A minibinder against a bacterial DUF3375 family protein

An arginine is the most distinctive residue of this binding site, a positive charge set between a patch of leucines and tryptophans and a loop bearing a glutamine. The site belongs to the target, a bacterial protein of the DUF3375 family, and the binder is a helical minibinder of 87 residues.

Target sequence: MALDYTTLDILRQNHPAWRLLRAQHAPLVASFLHRVFIVPNVRILSQADLVEALEDELFALRQQQGADLFPGTAQNYLNDWADNEKGWLRKFYPEGTDEPHFDLTAATEKALSWLEGLTE

Starting binder sequence: SFNFSLDELIELAKEKFSKFIEKMKKEDKKKLEEAKKLFNELVEKQEKERTKKAQNKIIFVILQLEGQLDDDKAEVVNLILALKMLL

At the start, the binder meets the target mainly through its third and fourth helices. Helix 3 lies across the target's Trp18, Leu21, Trp114, Leu115 and Leu118 and reaches the arginine, Arg22. The following loop and helix 4 meet the target's Gln24, Pro27 and the region around Leu69. Every structure and every effect on binding here comes from a predictive model, and none is measured.

Trial 1. Changing the binder's aspartate 70 to glutamate leaves predicted binding about the same. This helix 3 residue forms a salt bridge with the target's Arg22 both before and after, so the pairing appears to tolerate an extra methylene group. The starting design remains the running best.

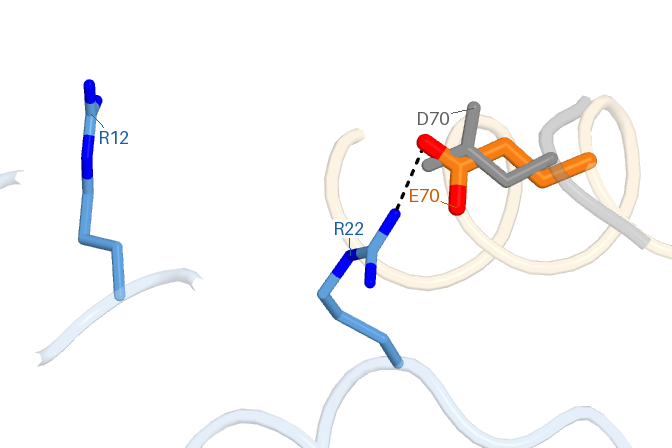
Aspartate 70 to glutamate, with the old side chain in gray, the new one in orange and the target's Arg12 and Arg22 in blue. In every panel, a dashed line is a polar contact in that particular model; the text counts only contacts that most of the models share.

Trial 2. Changing glutamate 66 to tryptophan in helix 3 makes predicted binding much weaker. Glu66 hydrogen-bonds to the target's Arg22 through its backbone, which tryptophan could in principle also do, yet the variant cannot be placed reliably on the target. The bulky ring or the loss of negative charge near the arginine may be responsible. The change is dropped.

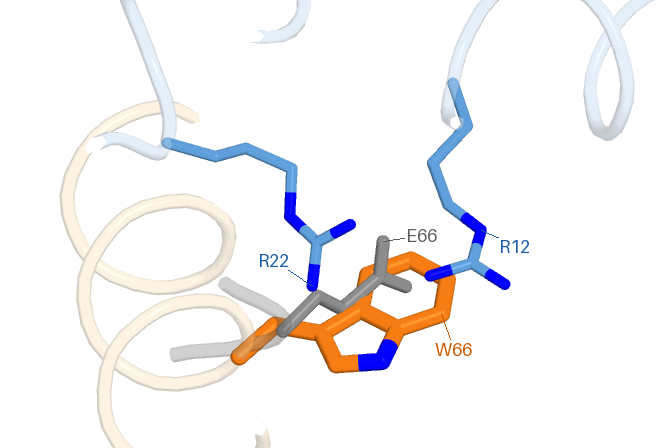
Glutamate 66 to tryptophan, shown with the target's Arg12 and Arg22.

Trial 3. In helix 4, leucine 81 to lysine brings a large predicted loss. Leu81 rests against the target's Pro27, Gln65 and Phe70, whereas the lysine variant has no dependable binding arrangement. A charged amine is probably costly to bury among these mostly nonpolar neighbours, and leucine stays.

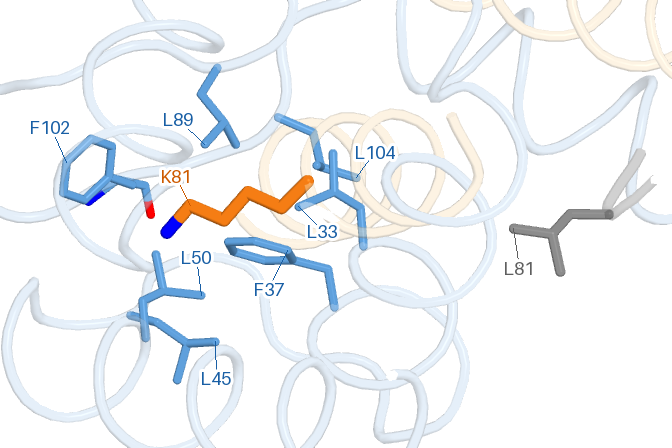
Leucine 81 to lysine, with the variant overlaid on the earlier design's pose and target residues including Leu33, Phe37 and Phe102.

Trial 4. Changing glycine 67 to alanine is predicted to impair binding severely. Gly67, in helix 3, only grazes the target's Arg22, and with alanine the binder's placement becomes uncertain. Alanine usually suits a helix better than glycine does, so a likely explanation is that the target comes too close to leave room for a methyl group. Glycine is retained.

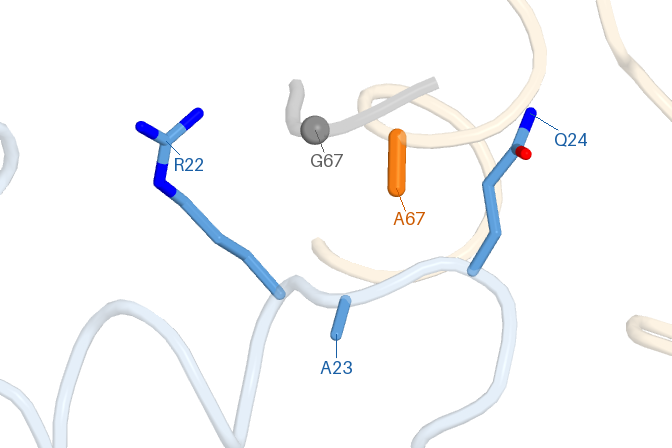
Glycine 67 to alanine, beside the target's Arg22, Ala23 and Gln24.

Trial 5. With the change of asparagine 56 to tryptophan, computed binding goes down. Asn56 lies in helix 3 against the target's Trp114 and Leu118. An aromatic ring might seem a natural partner for them, but the model gives no trustworthy complex, perhaps because the ring is too large for the space. The running best is unchanged.

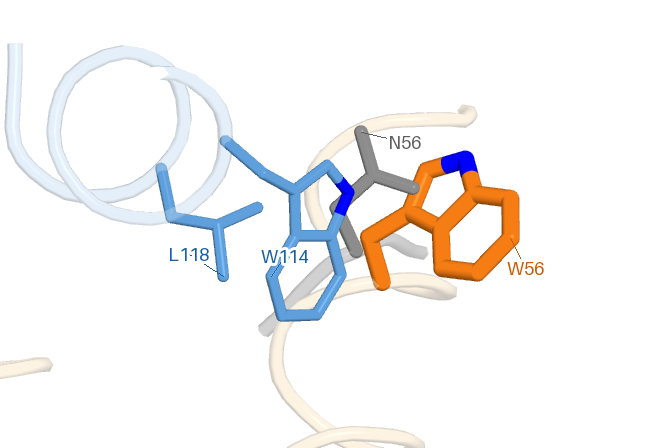
Asparagine 56 to tryptophan, with the target's Trp114 and Leu118.

Trial 6. Asparagine 78 to serine and leucine 81 to glutamine come together in helix 4, and the predicted effect is strongly negative. Asn78 touches and hydrogen-bonds to the target's Gln24, while Leu81 sits against its Pro27, Gln65 and Phe70. The variant's contacts are too uncertain to read. Serine may be too short for the bond, and glutamine, like lysine earlier, too polar for position 81. The effects cannot be separated, and neither change is kept.

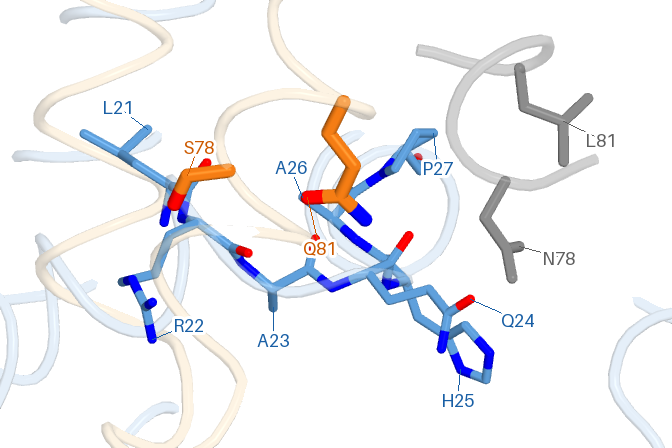
Asparagine 78 to serine and leucine 81 to glutamine, overlaid on the earlier design's pose, with the target's Leu21 through Pro27.

Trial 7. Changing phenylalanine 20 to tyrosine in helix 1 makes predicted binding stronger. Neither residue keeps a consistent contact with the target, so the interface does not explain the result. The added hydroxyl might help the binder's own fold. The design with Tyr20 becomes the running best.

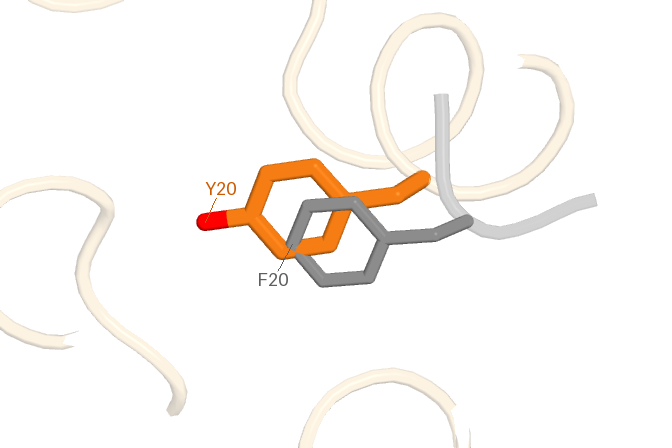
Phenylalanine 20 to tyrosine, with no target residue near enough to be drawn.

Trial 8. Phenylalanine 60 to tryptophan, paired with glutamine 64 to leucine in helix 3, gives a predicted loss. Trp60 keeps the contacts of Phe60 with the target's Leu21, Trp114, Leu115 and Leu118, and adds a hydrogen bond to the Leu21 backbone. Leu64, however, cannot make the hydrogen bonds of Gln64 to the backbone of the target's Leu21 and Ala23, and merely brushes that stretch. Elsewhere, the binder's Leu63 loses touch with Leu21, and its Glu75 and Asn78 lose their hydrogen bonds to Gln24. The lost polar bonds plausibly outweigh the new one, though neither change is tested alone. Both are discarded.

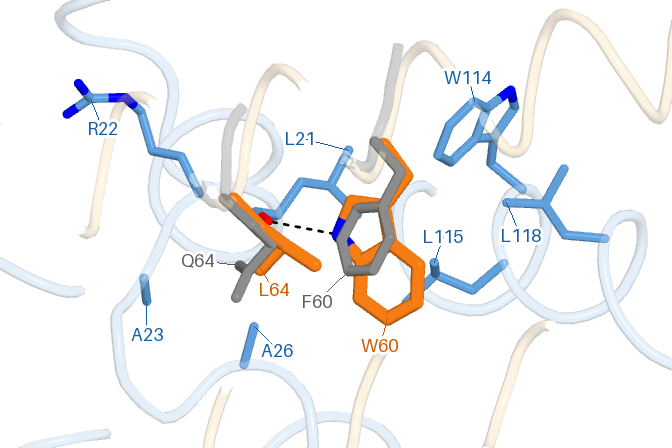
Phenylalanine 60 to tryptophan and glutamine 64 to leucine, with target residues including Leu21, Ala23, Trp114 and Leu118.

Trial 9. Glutamate 75 to asparagine and valine 76 to proline are together predicted to improve binding. Loop residue 75 keeps its backbone hydrogen bond to the target's Gln24 and, as asparagine, also leans on the target's Leu69. Contact with the target's Gln65 passes from the binder's Leu81 to its Val77. Residue 76 has no lasting target contact in either form, but it begins helix 4, where a rigid proline often fits well and may steady the adjoining loop. Either change could account for the result, and both enter the running best.

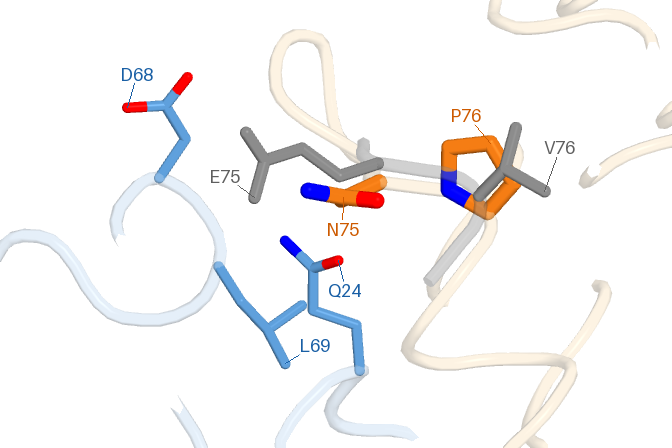
Glutamate 75 to asparagine and valine 76 to proline, with the target's Gln24, Asp68 and Leu69.

Trial 10. When lysine 36 to alanine is combined with asparagine 75 to serine, computed binding goes down. Residue 36, in helix 2, makes no regular contact with the target before or after. Ser75 preserves the backbone bond to the target's Gln24 but no longer reaches its Leu69. This fits a useful role for the Leu69 contact, although an effect of Ala36 on the fold cannot be excluded. Lys36 and Asn75 stay.

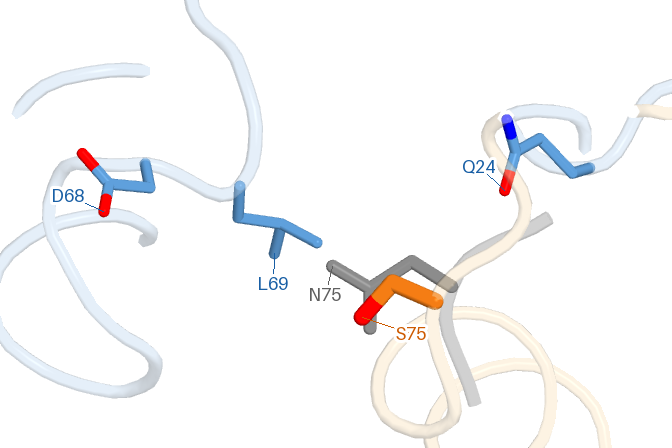
Asparagine 75 to serine, with the target's Gln24, Asp68 and Leu69.

Trial 11. The predicted effect of alanine 82 to isoleucine, in helix 4, is strongly negative. Alanine only skims the target's Pro27, while isoleucine presses against it. More contact need not mean a better fit: the branched side chain may act as a wedge that disturbs how the helix sits. The change is not carried forward.

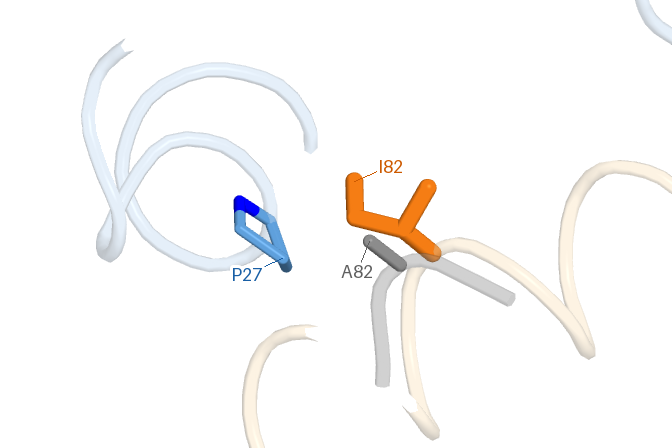
Alanine 82 to isoleucine, next to the target's Pro27.

Trial 12. Changing leucine 63 to proline leaves predicted binding far weaker. Leu63 nestles against the target's Trp18, Leu21 and Arg22, and the proline variant finds no clear position on the target. Proline shortens the hydrophobic reach and lacks the backbone NH needed within a helix, so it probably distorts helix 3 as well. Leucine remains.

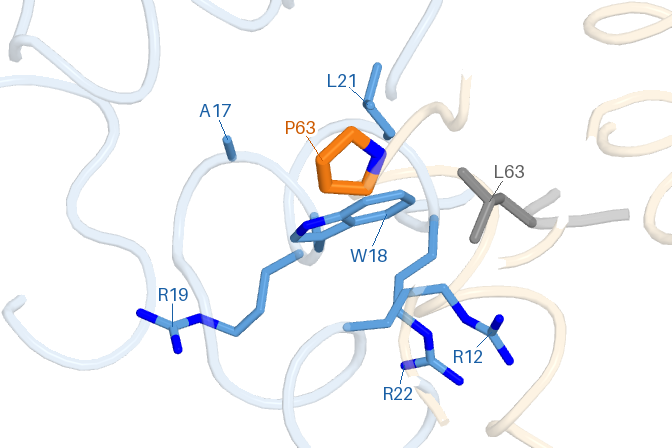
Leucine 63 to proline, overlaid on the earlier design's pose, with target residues including Trp18, Leu21 and Arg22.

Trial 13. Phenylalanine 60 to methionine together with leucine 63 to aspartate produces a large predicted loss. The original helix 3 pair covers the target's hydrophobic patch, from Trp18 and Leu21 to Trp114, Leu115 and Leu118, and the variant cannot be placed with confidence. Burying a carboxylate there is probably costly, and flexible methionine may replace the ring poorly, but the share of each is unknown. Neither is adopted.

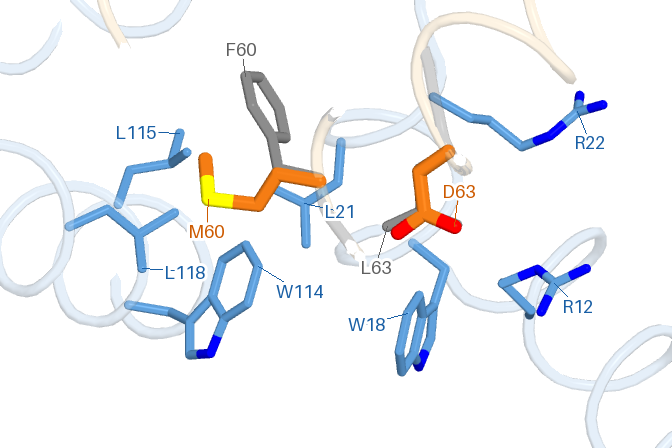
Phenylalanine 60 to methionine and leucine 63 to aspartate, overlaid on the earlier design's pose, with target residues including Trp18, Leu21, Trp114 and Leu118.

Trial 14. With leucine 12 to lysine in helix 1, computed binding goes down sharply. Neither residue engages the target consistently, although the binder's Asn75 loses its contact with the target's Leu69. That alone hardly explains so large an effect. Leu12 may help hold the binder's helices together, a job for which a charged side chain is poorly suited. The running best keeps leucine.

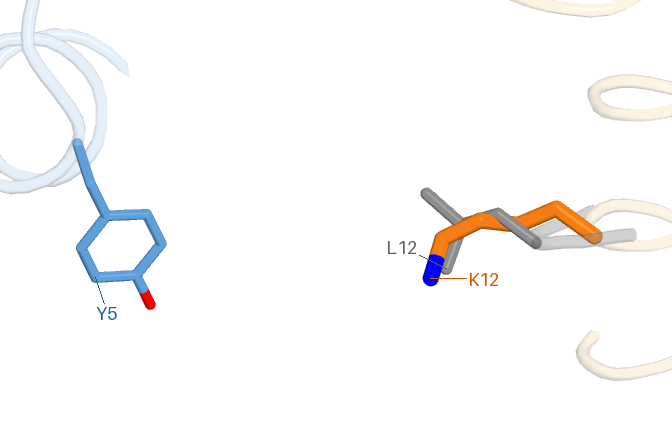
Leucine 12 to lysine, shown with the target's Tyr5.

Trial 15. Changing aspartate 70 to asparagine is predicted to impair binding. The neutral amide is similar in size to aspartate but loses the salt bridge to the target's Arg22. Elsewhere, the binder's Phe4 gains contact with the target's Leu3, and its Met85 loses contact with the target's Thr119. Since glutamate is tolerated here, charge seems to matter more than length. Asp70 stays.

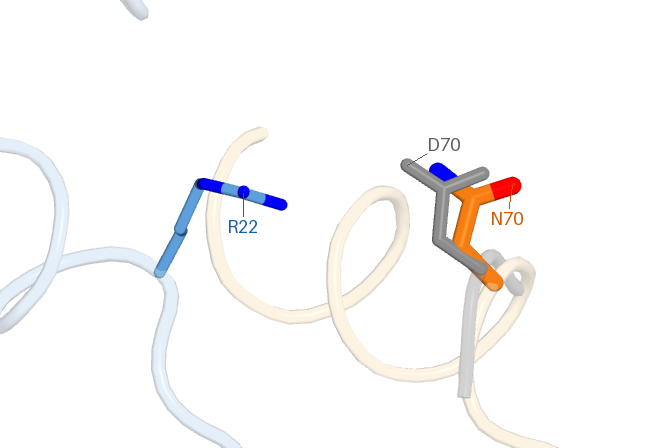
Aspartate 70 to asparagine, with the target's Arg22.

Trial 16. In helix 3, glutamine 68 to histidine brings a large predicted gain. Both side chains lie against the target's Gln24, so the contact itself does not explain the size of the effect. The flat, less flexible imidazole ring may offer a better surface for the glutamine's amide. His68 joins the running best.

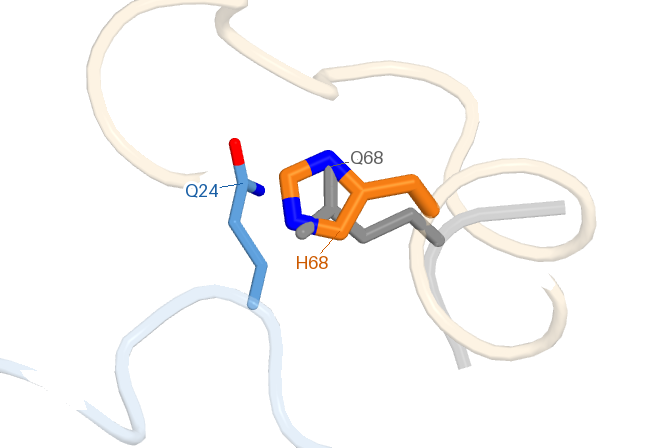
Glutamine 68 to histidine, beside the target's Gln24.

The overall best design carries phenylalanine 20 to tyrosine, glutamine 68 to histidine, glutamate 75 to asparagine and valine 76 to proline. Its predicted binding is much stronger than that of the starting design, and its interface is modelled with confidence.

Final binder sequence: SFNFSLDELIELAKEKFSKYIEKMKKEDKKKLEEAKKLFNELVEKQEKERTKKAQNKIIFVILQLEGHLDDDKANPVNLILALKMLL

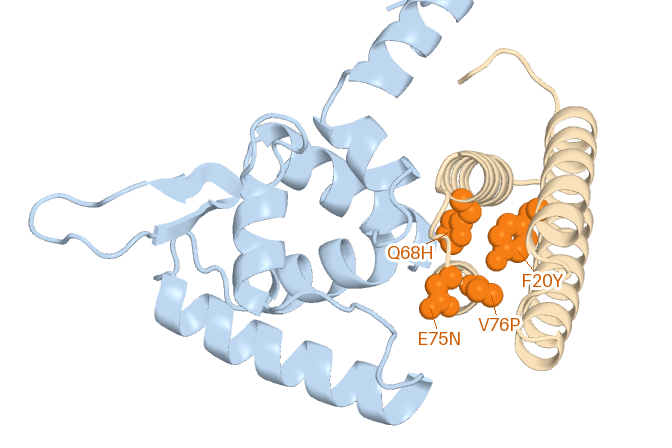
The whole final complex, with the target in pale blue, the binder in pale orange and the side chains that differ from the start as orange spheres.

Against this target, the predictions favor a hydrophobic face on helix 3 bordered by well-placed polar groups. The binder's Phe60 and Leu63 cover the leucine and tryptophan patch, Gln64 supplies an amide for the backbone of the target's Leu21 and Ala23, and an acidic residue at position 70, either aspartate or glutamate, pairs with the target's Arg22.

They also favor surrounding the target's Gln24. In the final model, the binder's His68 lies against it, while Asp71, Asn78 and the backbones of Lys73 and Asn75 hydrogen-bond to it. Nearby, the binder's Asn75 and Val77 meet the target's Leu69, and a nonpolar Leu81 meets its Pro27. Off the interface, the predictions prefer leucine at binder position 12 and tyrosine at 20, and accept proline at 76 alongside Asn75.

The predictions argue against added bulk at binder positions 56, 66, 67 and 82, lysine at 12 or 81, proline at 63 within helix 3, and removal of the negative charge at 70.